# A Nanobody Against a Helical Face of a GIY-YIG Protein

A tryptophan sits among leucines, a valine and a scatter of charged side chains on a largely helical surface of our target, a GIY-YIG domain-containing protein from the Terrabacteria group. The binder is a nanobody, which we mutate and compare each time with the template, the best design so far. All structures and binding effects described here are inferred by computation, and none is an observation.

Target: MNDQVRRKELRAQYKQTHPEAGVYRIINHENSKVLLSSSPNLASVRNRLAFAKSTNSPGALDQRLRDDIRRFGIDAFSLEILEVLETKPEMTPAEIRDDLAVLEELWRERQDPLLLY

Starting nanobody: QVQLVESGGGLVQAGGSLRLSCAASGYTSSIKIMGWFRQAPGKEREGVAAMSVDKGYTLYADSVKGRFTISRDKGKNTVYLQMDSLKPEDTATYYCAARVRVSSGVSERQWGQGTQVTVSS

In silico complex, binder last:
Amino acid sequence: MNDQVRRKELRAQYKQTHPEAGVYRIINHENSKVLLSSSPNLASVRNRLAFAKSTNSPGALDQRLRDDIRRFGIDAFSLEILEVLETKPEMTPAEIRDDLAVLEELWRERQDPLLLY
Amino acid sequence: QVQLVESGGGLVQAGGSLRLSCAASGYTSSIKIMGWFRQAPGKEREGVAAMSVDKGYTLYADSVKGRFTISRDKGKNTVYLQMDSLKPEDTATYYCAARVRVSSGVSERQWGQGTQVTVSS
Repeated sequence: MNDQVRRKELRAQYKQTHPEAGVYRIINHENSKVLLSSSPNLASVRNRLAFAKSTNSPGALDQRLRDDIRRFGIDAFSLEILEVLETKPEMTPAEIRDDLAVLEELWRERQDPLLLY
Repeated sequence: QVQLVESGGGLVQAGGSLRLSCAASGYTSSIKIMGWFRQAPGKEREGVAAMSVDKGYTLYADSVKGRFTISRDKGKNTVYLQMDSLKPEDTATYYCAARVRVSSGVSERQWGQGTQVTVSS
């Protein structure tokens, strides 16, 4: 096995084990309100929403959504990825969270504050 | 208190360029974000570009990506908006804005007076 094939496999493994971080919002289509947030693992956010929809239950979704999920139903809600944070292998989890907080604040400038959860 | 003063607006032909400046003065150590909004007649004010002061992250509206660049001079309280490949749809009043920390966990947005950009076809 040549070294280039091995290096390509290691790079692919790294990408599989380092999920995308980013800024997202969950939109309530009945009232146009949005939850703006960030996560070091956008796939986890997708999975939590999909699970909540499959069980018709708020599940592990953010508490700020709970009352409106009860009122309007989980099917009123959708996920939008706003921005993926470029991360590098040398970034620590704390550095990723710090950068996500800054990006989240930038995106908050673009939201109507009366429509934020 | 922070004061924001814009300059650099004007009339330009489509395809041309302008550079807007925004100088901040007063209690500028409290500024967290600086950026640009615009408002065309009959439309809502929209964010165009923003920059975090601490980490230098930027955000652009999709309609201006690749054409507009926000920057700031190092260690100074001036931000710029370089606007290239201007289109008639970029015609608007452009406002400098700053997100300013006013107390623990509390911030507010402050605005400049605005500068007109008119792009003729």

Numbering is sequential along each chain and follows no antibody scheme. The tryptophan is the target's W107, and its neighbors include V102, L103 and L106, the acidic D98, D99, E105 and E109, and the basic R110. The nanobody meets them with K32 and I33 in CDR1, K55, Y57 and L59 in CDR2, and R99 and R109 in CDR3.

## Contacts of the three loops

If we introduce I33V+L59V, the prediction is much looser binding. In the template, I33 rests against the target's E105 and L106, while L59 lies against its L106, W107 and R110. The mutant has no reliable bound position. Each valine is a carbon smaller and may leave a gap, but the two effects cannot be separated.

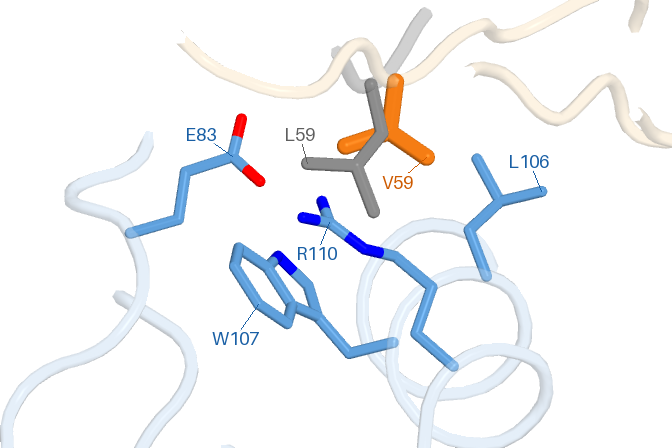
L59V near the target's L106, W107 and R110, with the old side chain in gray, the new one in orange and target residues in blue. Each close-up shows one of several predicted models, with close polar atoms joined by dashes; only those that persist from model to model count as bonds in the text.

Assuming the binder acquires D54E+Y57K, the complex is expected to be far less stable. D54 has no lasting contact, but Y57 lies against the target's L85, D99, V102 and L103 and hydrogen bonds to D99. No convincing complex emerges. A lysine might pair with the aspartate, yet it probably cannot cover the nonpolar residues as a ring does.

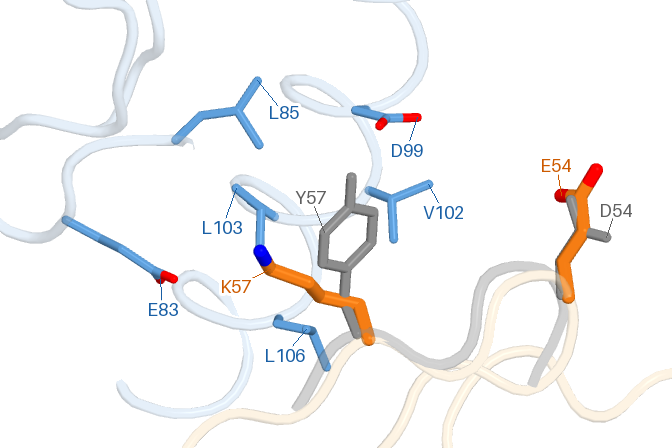
Y57K and D54E, with the target's L85, D99, V102 and L103.

The predicted consequence of I33L+Y57N is greatly weakened binding. Leucine moves the branch of the side chain facing the target's E105 and L106, and asparagine offers polar groups without tyrosine's reach or ring. Either could be responsible, and the placement is too uncertain to show new contacts.

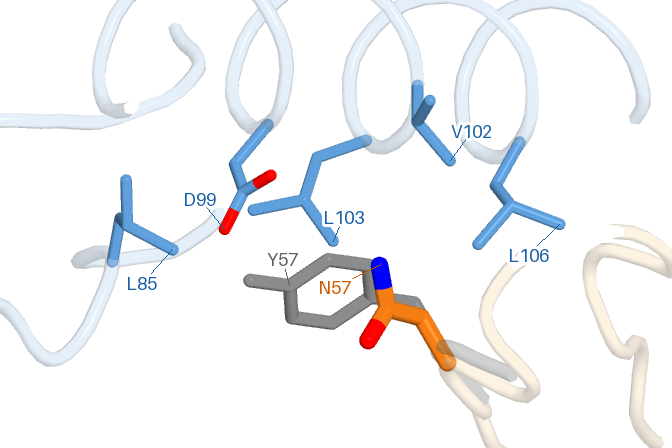
Y57N beside the target's L85, D99, V102 and L103.

Adding R99W+V106G to the binder should make binding much weaker. The binder's R99 forms a salt bridge with the target's E109, which tryptophan cannot do. Its V106 has no regular contact, although glycine there could loosen CDR3. This mutant also fails to settle on the target, so the starting design remains the template.

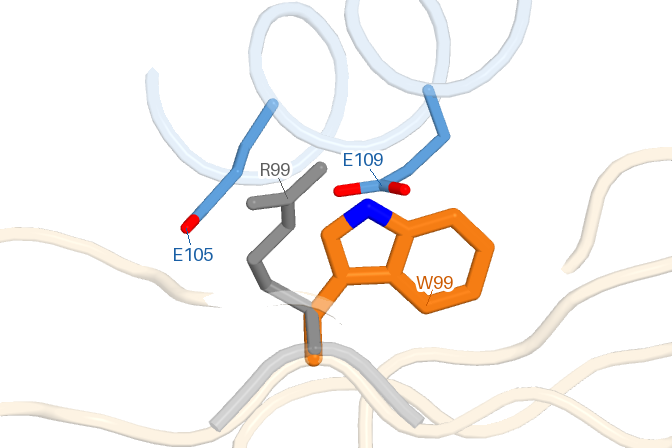
R99W beside the target's E105 and E109.

## CDR2 and the target's leucines

If we introduce S52A, we expect tighter binding. The serine only grazes the target's V102 and L106, whereas alanine packs against L106. Removing a hydroxyl from beside nonpolar side chains plausibly makes this spot easier to bury. S52A is carried into the template.

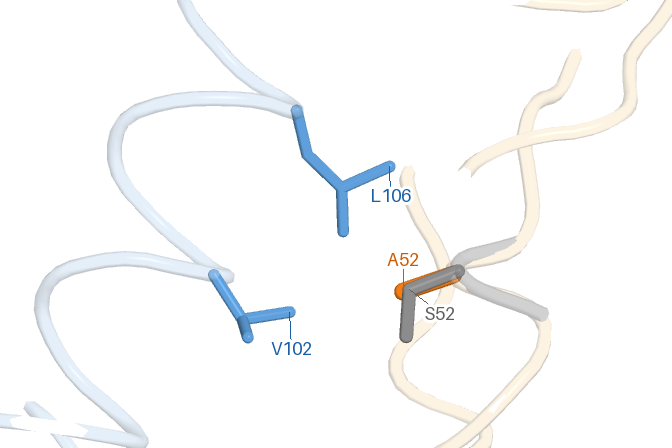
S52A next to the target's V102 and L106.

Assuming the binder acquires Y57W, the modelled complex is less stable. Tryptophan keeps the contacts with the target's L85, D99 and L103 and reaches V102, which the tyrosine in this template does not, but the hydrogen bond to D99 disappears. The binder's K55 also loses its packing against D99 and V102, and its E44 approaches the target's like-charged D112. New contacts from the binder's A50 and R99 evidently do not compensate. Tyrosine's size and hydroxyl together seem to suit this site better than a larger ring.

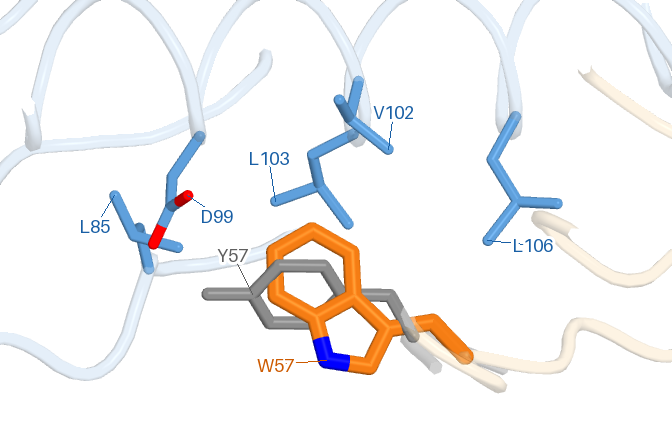
Y57W among the target's L85, D99, V102 and L103.

The computed consequence of T58P is severely weakened binding. T58 only brushes the target's L106, so lost contact hardly explains why no dependable complex forms. Proline restricts the backbone and removes its amide hydrogen, which may displace the neighboring Y57 and L59.

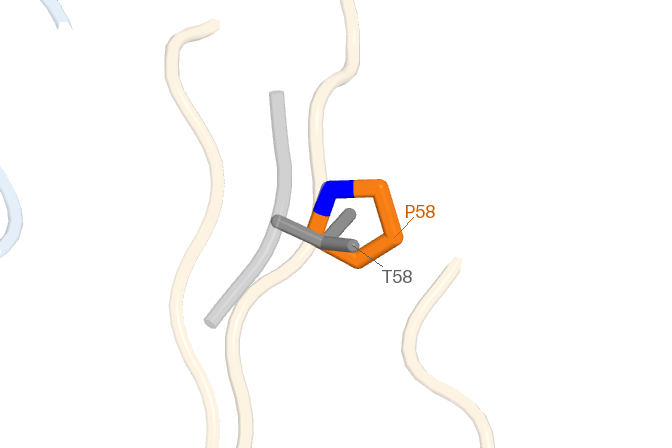
T58P, with no target residue near enough to draw.

## The nonpolar center

Adding L59A+R99Y should make binding far weaker. Alanine still touches the target's L106 but no longer reaches W107 or R110. Tyrosine trades the salt bridge with the target's E109 for a hydrogen bond and leans on E105. The nanobody shifts and makes some new contacts, but its K32 loses the salt bridge to E105, K55 leaves V102, and Y57 leaves L85. Either mutation could start this movement.

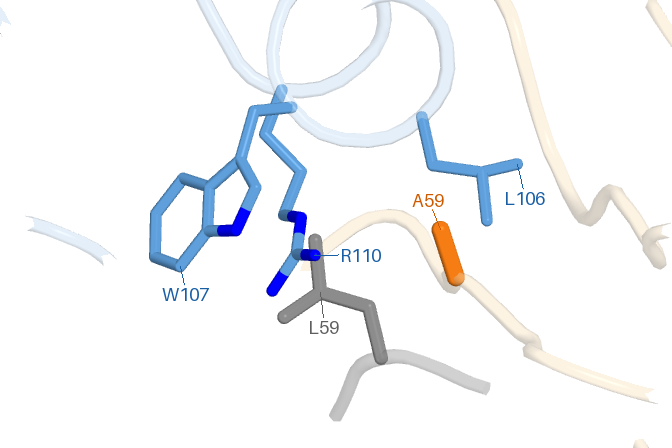
L59A facing the target's L106, W107 and R110.

If we introduce L59K, the model gives much looser binding. The leucine's contacts with the target's L106, W107 and R110 give way to no well-defined arrangement. Because this mutation stands alone, it shows that position 59 matters. A positive charge is probably unwelcome in a nonpolar patch bordered by arginine.

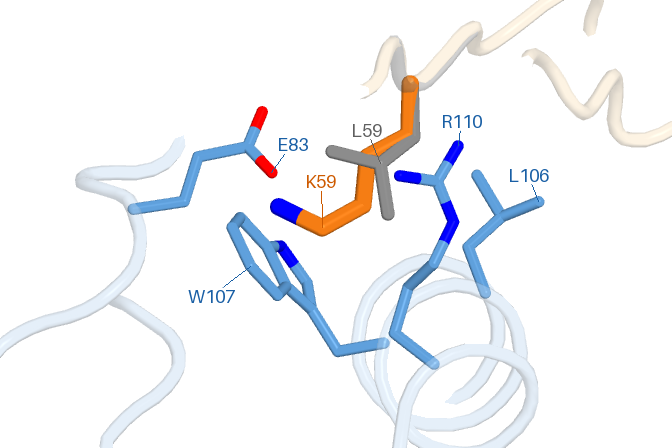
L59K near the target's L106, W107 and R110.

Assuming the binder acquires I33W+Y57E, the predicted complex is far less stable. Tryptophan may crowd the target's E105 and L106, and glutamate would put a negative charge where tyrosine hydrogen bonds to the target's D99. Both explanations are tentative, since the mutant finds no trustworthy position.

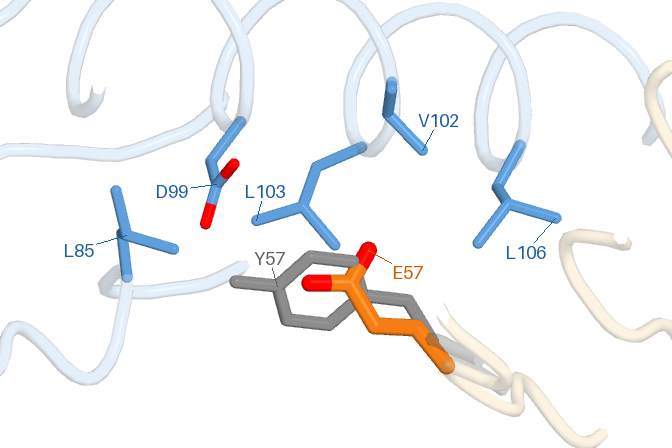
Y57E beside the target's L85, D99 and L103.

The expected consequence of I33M+Y57H is sharply weakened binding. Methionine is nonpolar but more flexible than isoleucine, and histidine is aromatic but shorter and more polar than tyrosine. Again no bound position can be assigned with confidence, which suggests that general resemblance is not enough at one or both sites.

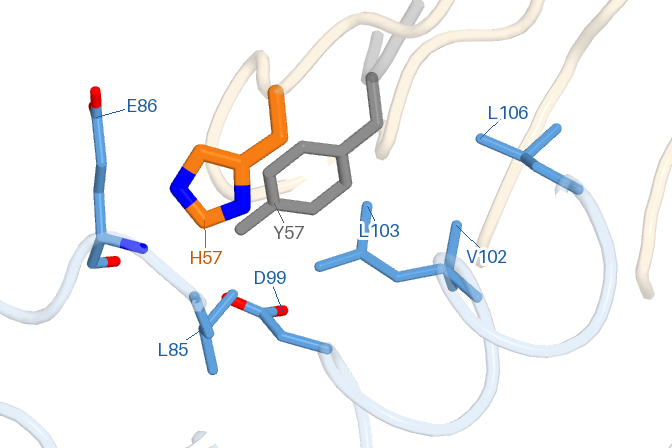
Y57H with the target's L85, D99, V102 and L103.

Adding M51F should leave binding about the same. Both side chains make only marginal contact with the target's L106, and although the binder's Y57 regains its contact with V102, no clear benefit follows. The template keeps M51.

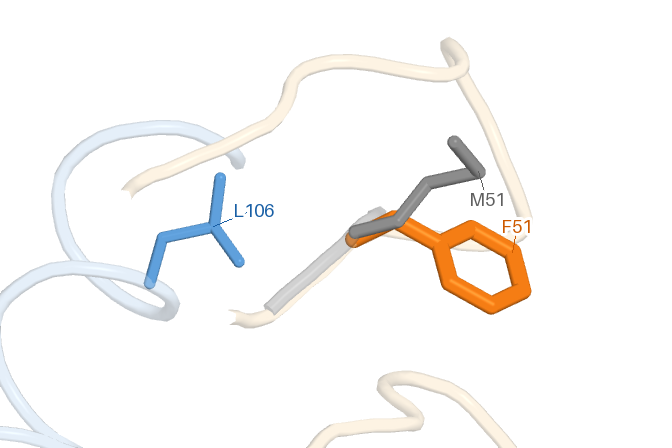
M51F near the target's L106.

## The charged rim and its surroundings

If we introduce D54E+S104P, the prediction is tighter binding. Neither binder position touches the target consistently, before or after, so the contacts do not explain the gain. Proline might steady CDR3, but neither mutation is tested alone. Both enter the template, and the tolerance of E54 here points to Y57K as the likelier problem in the earlier pairing.

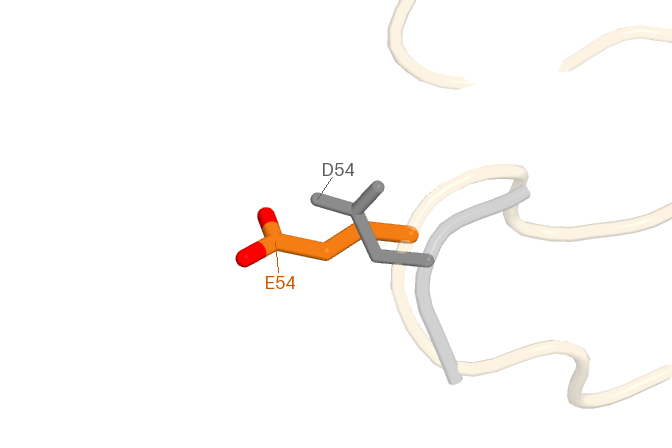
D54E, with no target residue within drawing range.

Assuming the binder acquires A50T+R99L, the complex is expected to be more stable. A50 scarcely meets the target's L106, whereas threonine hydrogen bonds to its R110. Leucine gives up the salt bridge to the target's E109 and instead packs against E105 and E109, presumably along their carbon stems. A backbone hydrogen bond to R110 also passes from the binder's Y60 to L59. The credit cannot be divided, and both mutations join the template.

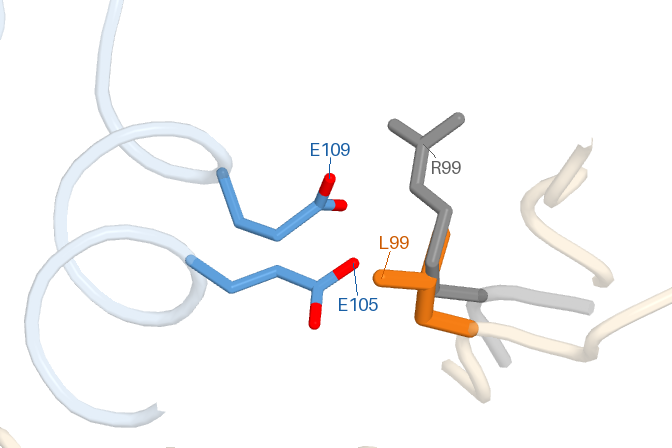
R99L beside the target's E105 and E109.

The modelled consequence of L59R is greatly weakened binding. Leucine's packing against the target's L106, W107 and R110 is lost, together with the backbone hydrogen bond to R110. The nanobody docks differently, with the arginine forming a salt bridge to the target's E105. As with lysine, the original patch appears to reject a long, charged side chain.

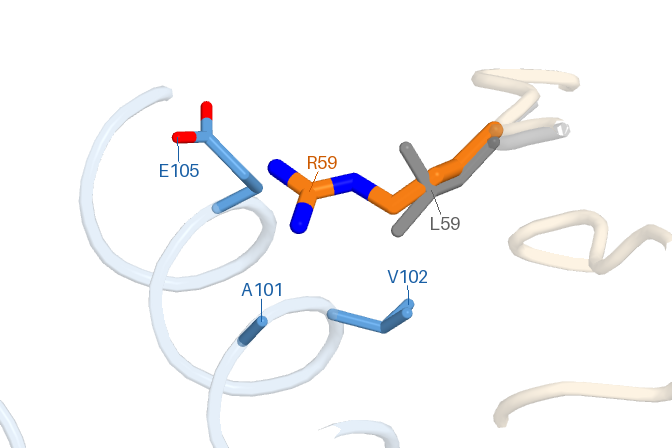
L59R with the target's A101, V102 and E105.

Adding T50A+S107T should make binding much weaker. Alanine loses the hydrogen bond to the target's R110, and the backbone bond returns from the binder's L59 to Y60. Binder position 107 only skims the target's E105 with either side chain. The contacts therefore point to T50 as the important residue, although a contribution from S107T is not excluded.

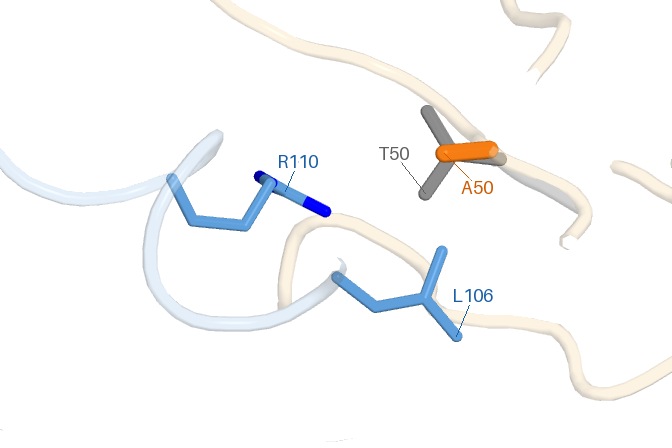
T50A near the target's L106 and R110.

If we introduce I33L+Y57V, we expect far looser binding. The nanobody takes up a different position, in which residue 33 moves from the target's E105 and L106 to V102, and residue 57 abandons L85, D99 and L103 for E105. Valine has neither tyrosine's reach nor its hydroxyl, a plausible cause, though I33L may share the responsibility.

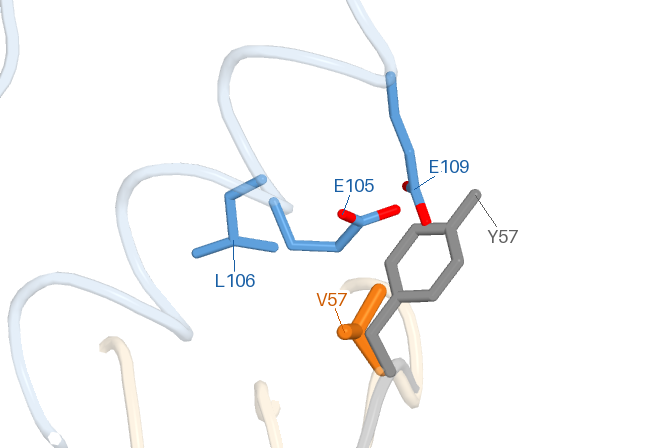
Y57V with the target's E105, L106 and E109.

Assuming the binder acquires L99Y, the computed complex is much less stable. Tyrosine touches the target's E109 and hydrogen bonds to it, but no longer packs against E105. Elsewhere the binder loses the K32 salt bridge to E105, the T50 hydrogen bond to R110, and the bond from its R109 to the backbone of E109. A bulky ring seems to disturb the surrounding polar contacts, consistent with the earlier mutants carrying tryptophan or tyrosine here.

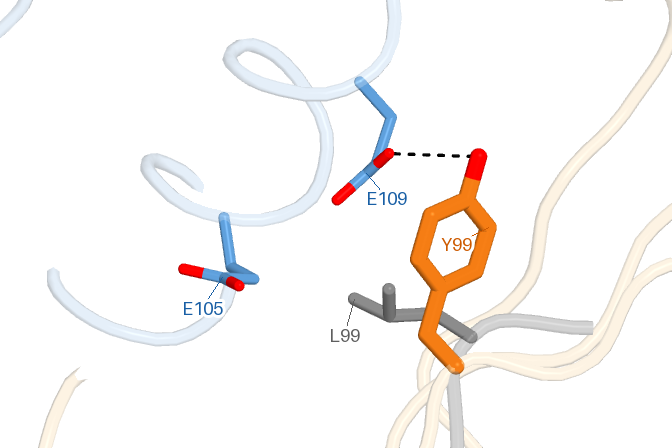
L99Y beside the target's E105 and E109.

## The interface as a whole

The best design carries A50T+S52A+D54E+R99L+S104P. It is predicted to bind far better than the starting nanobody, and its interface is modelled with confidence.

Final nanobody: QVQLVESGGGLVQAGGSLRLSCAASGYTSSIKIMGWFRQAPGKEREGVATMAVEKGYTLYADSVKGRFTISRDKGKNTVYLQMDSLKPEDTATYYCAALVRVSPGVSERQWGQGTQVTVSS

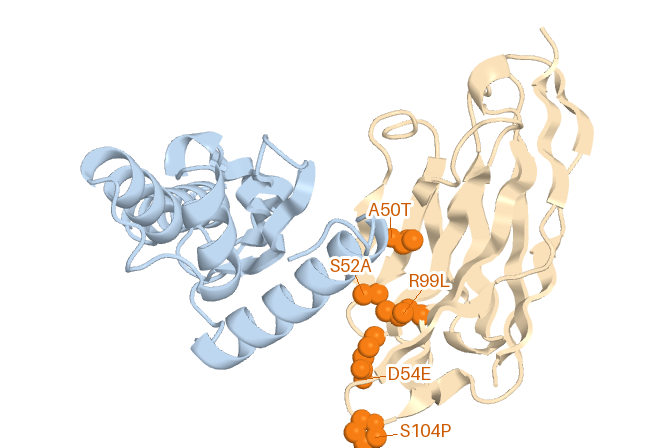
The final complex, with the target in pale blue, the binder in pale orange and the side chains that differ from the start as orange spheres.

The predictions favor a closely fitted nonpolar center. The binder's I33, A52 and L59 gather around the target's L106, with L59 extending to W107 and R110. Position 52 prefers alanine to serine, and position 59 prefers leucine to every replacement tried. Isoleucine is the safest choice at 33, though it is never changed alone. Position 57 favors tyrosine, which covers the target's L85 and L103 while hydrogen bonding to D99.

Around this center, the models favor well-placed polar partners. The binder's K32, K55 and R109 pair with the target's E105, D99 and E109 respectively, and T50 offers a hydroxyl to R110. With T50 present, leucine suits binder position 99 even between two glutamates. The changes to avoid, by these predictions, are a positive charge at 59, proline at 58, a large aromatic ring at 99 and the loss of tyrosine at 57.